Side-chain edits in a minibinder against CheA

The target is the chemotaxis protein CheA.

Target sequence: MTIQECYKKMGADYENVLKRLYSEGMIRKFARMFLDDDSYPKLERSLKEENVEEAFRAAHTLKGVCQNLGFTNLYHPTYELTEVLRAGTLEGSKEWFDRVTEQYNITIDAIRAVQ

Starting binder sequence: SGGIRRLLRQKAEDVLKALLKRVRELLQEAEKESRGLSEEGAERVDERKDRAIARVFKEAIEEYNAIMAQVQ

The two are predicted to dock like this:
Amino acid sequence: MTIQECYKKMGADYENVLKRLYSEGMIRKFARMFLDDDSYPKLERSLKEENVEEAFRAAHTLKGVCQNLGFTNLYHPTYELTEVLRAGTLEGSKEWFDRVTEQYNITIDAIRAVQ
Amino acid sequence: SGGIRRLLRQKAEDVLKALLKRVRELLQEAEKESRGLSEEGAERVDERKDRAIARVFKEAIEEYNAIMAQVQ
């Protein structure tokens, strides 16, 4: 799978991502470095532990990373989860977290499939 | 070959790792600054930090490319 096809699965406008990240070579490097990003594991753990403050911090970080790397389909549910957690409660967080998990797995699988 | 090119590639990769660390630091600062703000206020903090992040990306990518130009 090409990096352009990968970004299409992520819901991204590849030309806008290219303008932000300068070159296809940079896009490939940042996408692969996301495989080592620990924001999602921290978010998952903190929600299981019902630690709203840590969950908010992890969600806010994941949102910013997705925004800057162009992971549009993961960005959207992560944004909504961040706003739920900003209120200081877990109420309503499960539905958004399930969508985050779905898009995270799609994003990770797509990045791993890039040639 | 090998030794100098490997060191330069590592230095360039270290620039990208430092960039991601700096981006995470800026996001954490935005999270702290936005605590207790309305959603609109938090969005303004995030927008300001997003512009700072964009500058950090540009500078780091320029440094990475300058180092990689020496790798030949």

All structures and binding changes here are computed predictions, with nothing measured in the lab.

1. In the binder's first helix, L27 rests against target T61 and G64 and makes a backbone hydrogen bond to H60. Does L27->Y give a stronger binder, a weaker binder, or no change? A weaker binder is predicted, so the starting design remains the current lead. The variant cannot be placed reliably on the target. A tyrosine ring may be too bulky to lie so close to the target's helix.

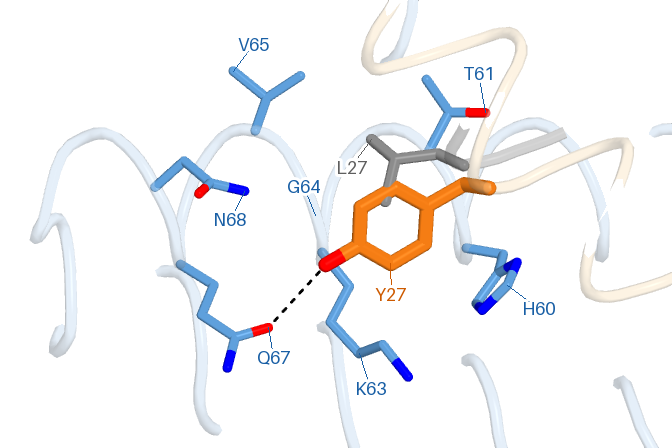
L27->Y beside target H60, T61 and G64, with the old side chain gray, the new one orange and target residues blue. In every panel, a dashed line is a polar contact in that particular model; a bond that most other predictions lack is treated as absent in the text.

2. Binder A30, also in the first helix, only grazes target H60. Is A30->L affinity-enhancing, affinity-reducing, or affinity-neutral? It is modelled as affinity-reducing. No trustworthy arrangement of the complex emerges, so crowding by the larger leucine is only a guess.

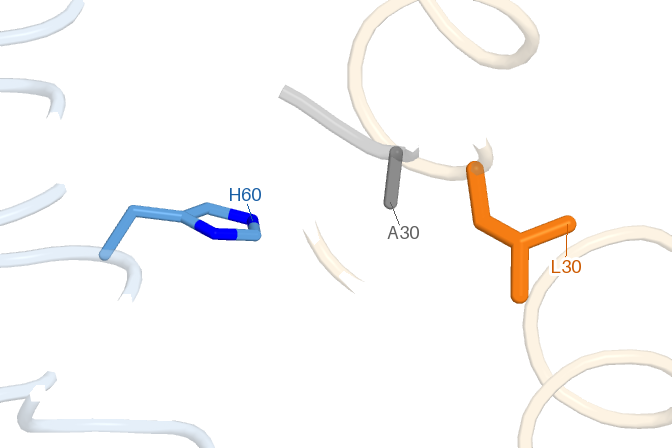
A30->L beside target H60.

3. Binder L20, in the first helix, touches target F30 and M33, while binder E39, in the second, hydrogen-bonds to target Y79 near the similarly charged E83. How does L20->Y/E39->Y fare against the current lead? It is predicted to fare far better, and both edits are carried forward. Binder Y20 keeps the leucine's partners, reaches target F34 and L69, and hydrogen-bonds to D37. Binder Y39 has no lasting contact. A ring with a polar tip plausibly suits this hydrophobic patch edged by an aspartate, though this step cannot separate the edits.

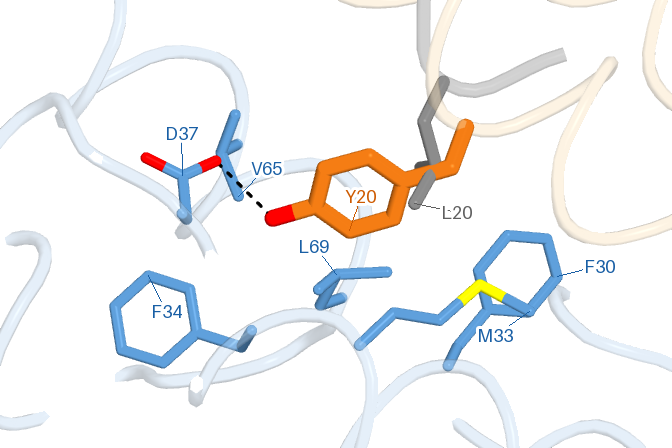
L20->Y among target F30, M33, F34, D37 and L69.

4. In the binder's second helix, I53 and N65 just brush target N68 and Y22, respectively. Say we introduce I53->L/N65->L: gain, loss, or no real change in binding? A predicted loss. Binder L53 stays marginal, L65 settles against target Y22, and binder K17 loses target M33. These small shifts do not clearly explain the result.

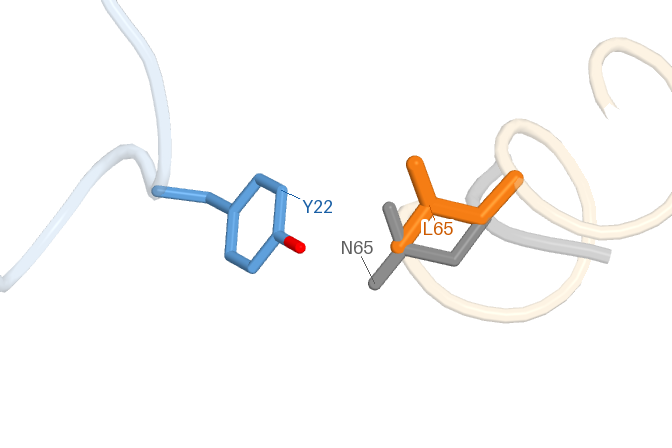
N65->L beside target Y22.

5. Binder Q28, in the first helix, lightly touches target T61. Is the Q28->L variant a stronger binder, a weaker one, or unchanged? Weaker, by prediction. The leucine leans on target R57, while binder R24 loses its hydrogen bond to target S39 and binder K17 leaves target M33. This polar stretch may prefer a side chain that can hydrogen-bond.

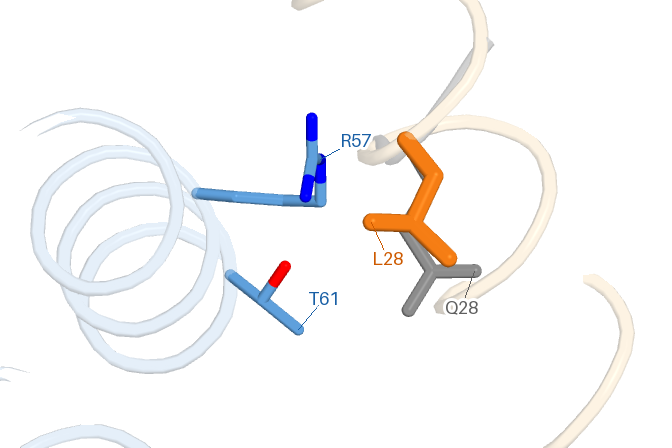
Q28->L beside target R57 and T61.

6. Binder Y20 covers the patch around target F30 and hydrogen-bonds to D37, and binder L27 now lies against target G64 and V65. Would Y20->I/L27->H enhance affinity, reduce it, or leave it alone? Computed affinity is greatly reduced, and the binder's placement is too uncertain to read contacts from. Removing the ring and putting a polar group against target V65 could each contribute.

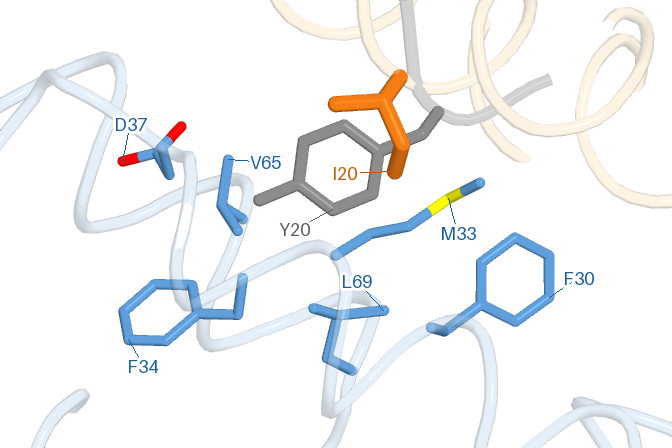
Y20->I among target F30, M33, F34 and D37.

7. In the binder's first helix, E13 forms a salt bridge with target K29, and Y20 spans the hydrophobic patch to reach target D37. How does E13->I/Y20->W compare with the current lead? It fares far worse in the prediction. Binder I13 finds no steady partner. The tryptophan covers the same patch plus target V65, but makes no hydrogen bond to D37. Either lost polar link might matter.

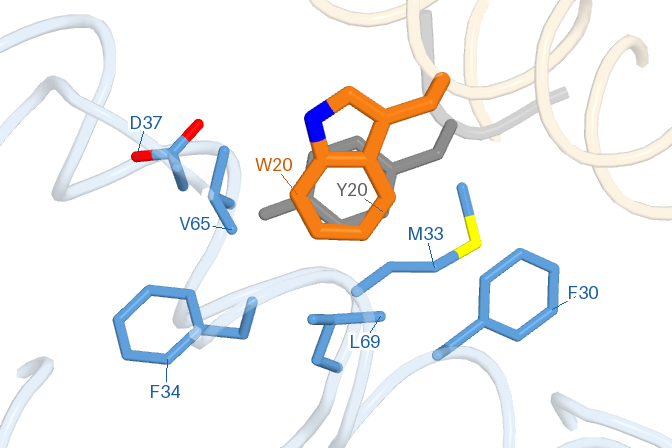
Y20->W among target F30, M33, D37 and V65.

8. Suppose Y20->W is made alone, replacing the tyrosine bonded to target D37 and leaving binder E13 in place. Gain, loss, or no real change? A loss in predicted binding. Tryptophan again adds target V65 and gives up the hydrogen bond, suggesting that extra surface does not replace the hydroxyl. The drop is milder than in step 7, so E13->I probably adds a cost there.

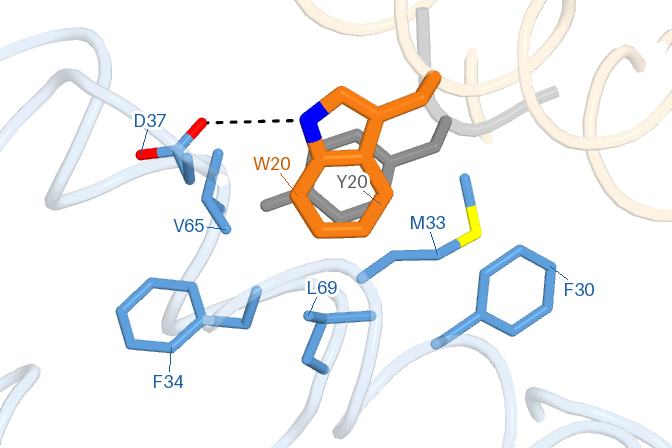
Y20->W among target F34, D37, V65 and L69.

9. Binder L27 sits against target G64 and V65. Where does L27->I belong: stronger binder, weaker binder, or no change? It is a stronger binder by prediction and becomes the current lead. Isoleucine keeps the same partners. Binder Q28 gains a hydrogen bond to target T61 and binder I53 meets target N68, although binder I61 leaves target Y22. Branching nearer the backbone may fit better over the shallow surface at the glycine.

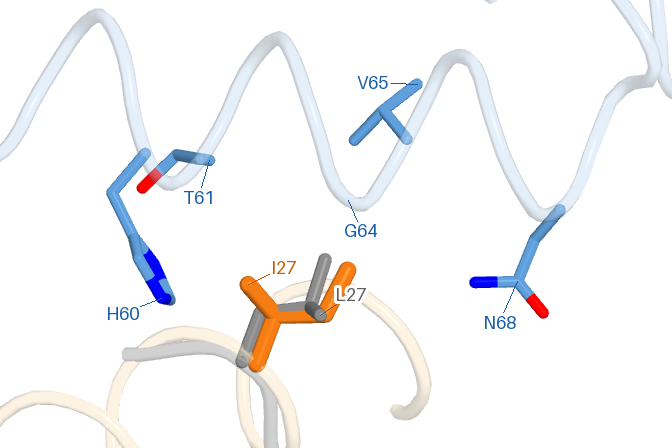
L27->I beside target T61, G64 and V65.

10. Binder Y20 now contacts target F30, M33 and F34 and still hydrogen-bonds to D37. Is Y20->N affinity-enhancing, affinity-reducing, or neutral? Strongly affinity-reducing, as modelled, with no dependable placement on the target. Asparagine can hydrogen-bond, but it is probably too short and polar to cover the hydrophobic patch.

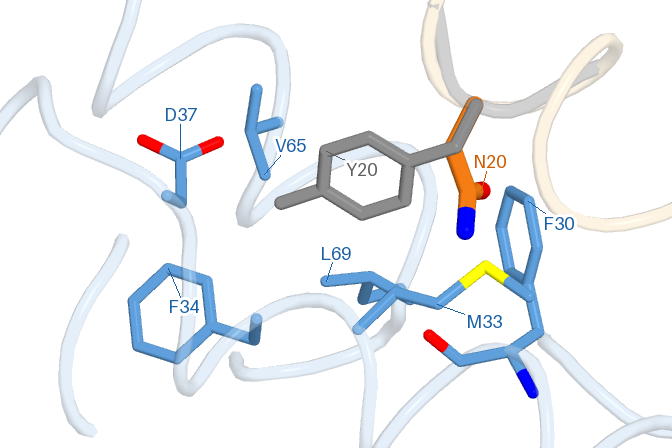
Y20->N, laid onto the earlier design's pose, among target F30, M33, F34 and D37.

11. Binder I27 nestles against target G64 and V65. How does I27->E fare beside the current lead? Far worse, the prediction says. Glutamate hydrogen-bonds to target H60 and still touches G64, but loses V65, and binder Y20 slips off target F34. The new bonding probably cannot repay the cost of partly burying a charge.

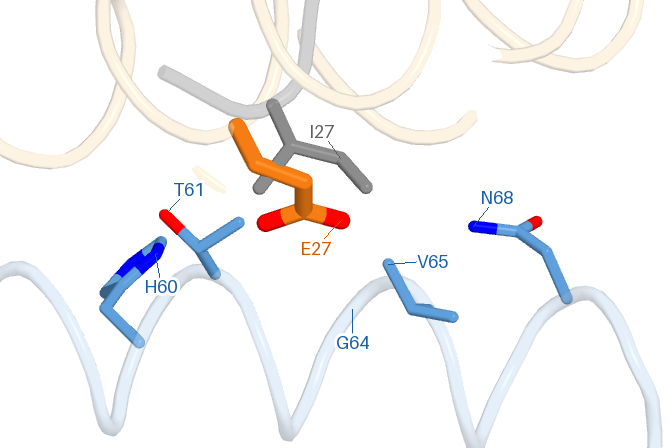
I27->E beside target H60, G64 and V65.

12. Binder R24, in the first helix, makes salt bridges with target D37 and D38 and a hydrogen bond to S39, close to the positive K42. Say we build in R24->P: does binding gain, lose, or hold steady? A large loss is predicted. Proline touches target T61 and keeps none of those polar links. Lacking a backbone amide hydrogen, it may also distort the helix that carries binder Y20 and I27.

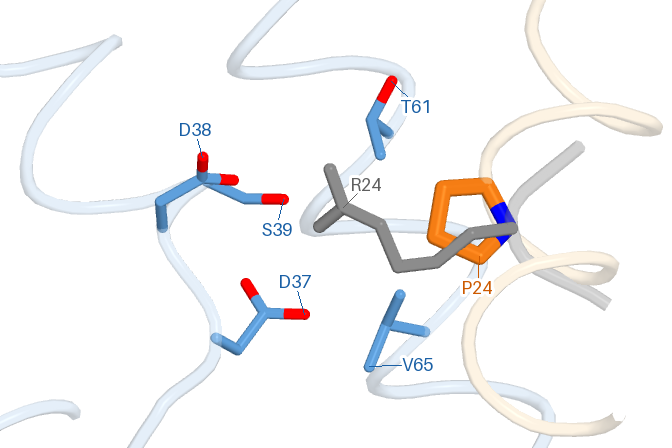
R24->P near target D37, D38, S39 and T61.

13. Binder Y20 links target F30, M33 and F34 with D37. Does Y20->L, restoring the starting residue, make a stronger binder, a weaker one, or no difference? A much weaker binder is predicted. Leucine retains target F30 and M33 but reaches neither F34 nor D37, and binder R24 loses its bond to target S39. This isolated edit supports tyrosine as a major source of the gain in step 3.

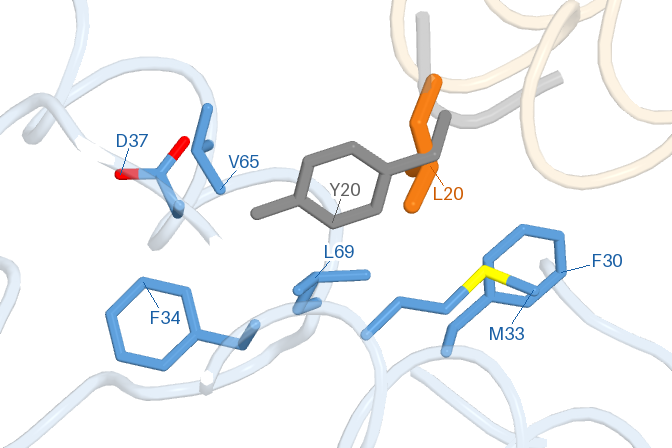
Y20->L among target F30, M33, F34 and D37.

14. Binder Y64, late in the second helix, lies against target M26. Does Y64->D raise affinity, lower it, or leave it as it is? It sharply lowers computed affinity. Aspartate still touches target M26, so the contacts alone explain little. A small charged group is presumably a poorer neighbour for methionine than a broad aromatic ring.

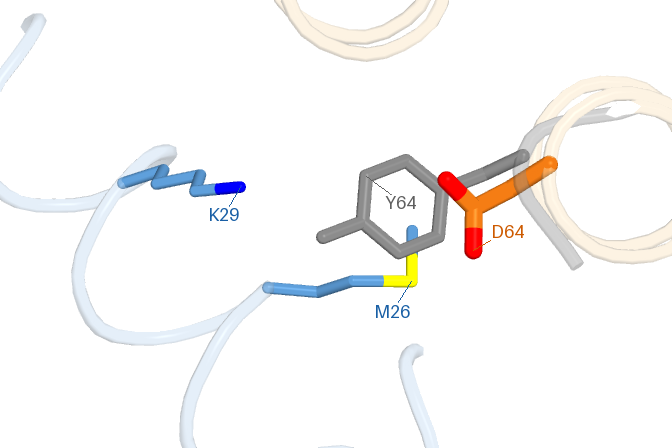
Y64->D beside target M26 and K29.

15. Binder L19, in the first helix, touches target F30, and binder I61, in the second, touches target L21 and M26. How does L19->M/I61->M fare against the current lead? About equally in the prediction, and the edits are not kept. Binder M19 still meets target F30, while binder M61 holds target M26 and trades L21 for Y22. Flexible hydrophobic replacements seem tolerated, though opposing effects could be cancelling.

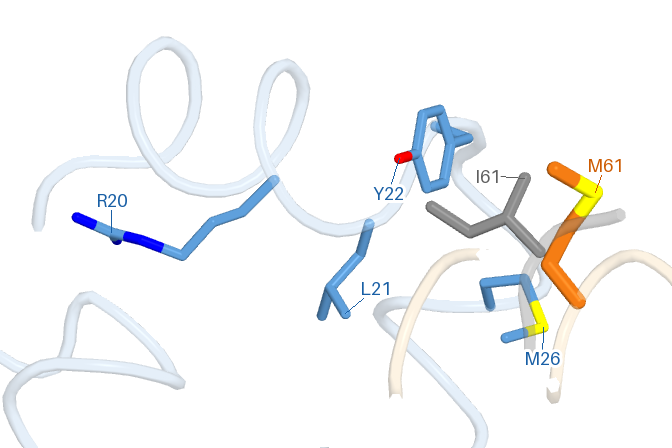
I61->M near target L21, Y22 and M26.

16. In the binder's first helix, L16 contacts target M26, K29 and M33, and R24 pairs with target D37 and D38. With L16->R/R24->V, is there a gain, a loss, or no real change? A large loss in modelled binding. Binder R16 lies against target M26, K29 and F30, while the valine only skims target D37, T61 and V65. The missing salt bridges and a positive charge beside target K29 are both plausible causes.

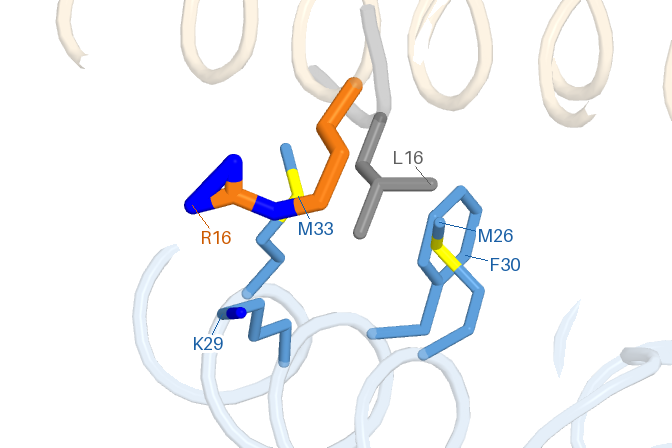
L16->R among target M26, K29, F30 and M33.

17. Binder E13 by now only grazes target M33, and binder E31, farther along the first helix, rests on target F56 and H60. Is E13->R/E31->L stronger, weaker, or unchanged as a binder? Essentially unchanged by prediction, so the current lead stays. Binder R13 has no stable contact, and L31 adds target R57 to its partners. Binder R35 also gains a salt bridge with target E53, so added contacts need not improve a design.

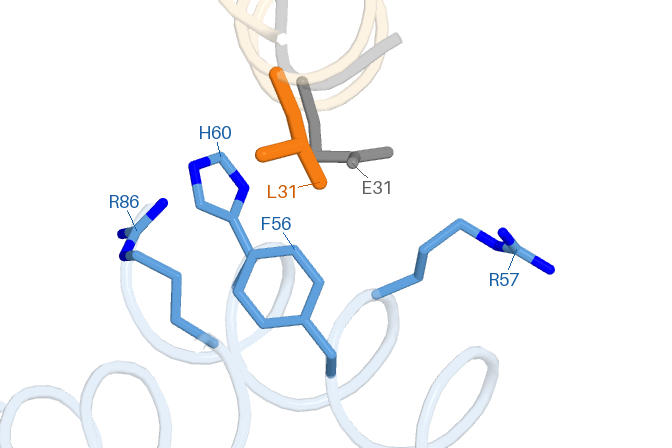
E31->L near target F56, R57 and H60.

18. Binder L19 leans on target F30. Is L19->A affinity-enhancing, affinity-reducing, or affinity-neutral? It is predicted to be affinity-enhancing, and the edit is kept. Alanine still touches target F30. Binder F57 gains target N68 and binder I61 gains target Y22 and F30, while binder L16 and Y20 lose target M33 and F34, respectively. The smaller side chain may let the second helix settle closer.

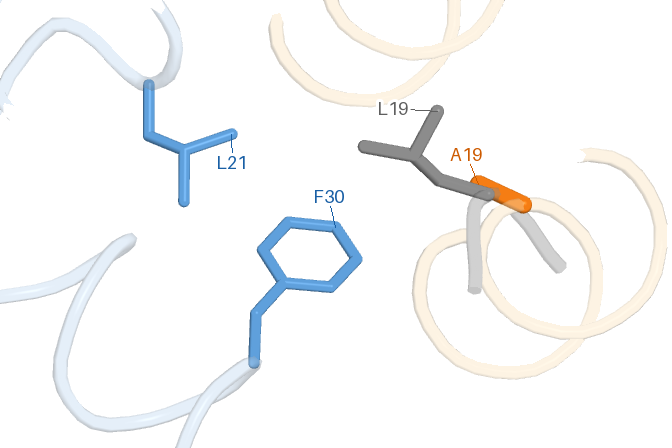
L19->A near target L21 and F30.

The best design overall carries L19->A/L20->Y/L27->I/E39->Y and is predicted to bind far better than the start.

Final binder sequence: SGGIRRLLRQKAEDVLKAAYKRVRELIQEAEKESRGLSYEGAERVDERKDRAIARVFKEAIEEYNAIMAQVQ

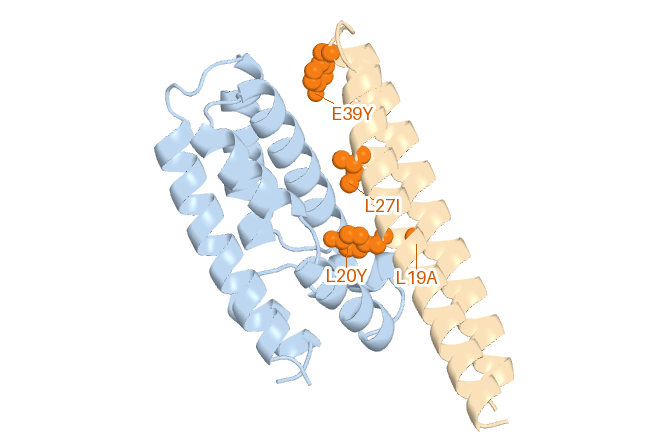
The whole final complex, with the target pale blue, the binder pale orange and side chains that differ from the start as orange spheres.

What does CheA want from a binder? On the binder's first helix, the predictions favor tyrosine at position 20, with its ring over target F30 and M33 and a hydrogen bond to D37. Leucine, tryptophan and asparagine all fall short of it. They also favor a compact, branched hydrophobic residue at 27 against target G64 and V65, arginine at 24 facing target D37 and D38, glutamine at 28 beside target T61, and a small residue at 19.

Binder L16, F57, I61 and Y64 complete the modelled hydrophobic face over target L21, Y22, M26 and F30, although of these only Y64 is edited alone. Binder Y39 has no steady contact and no demonstrated benefit. The predictions argue against negative charge at binder positions 27 and 64, a bulky ring at 27, leucine at 28 or 30, and proline at 24.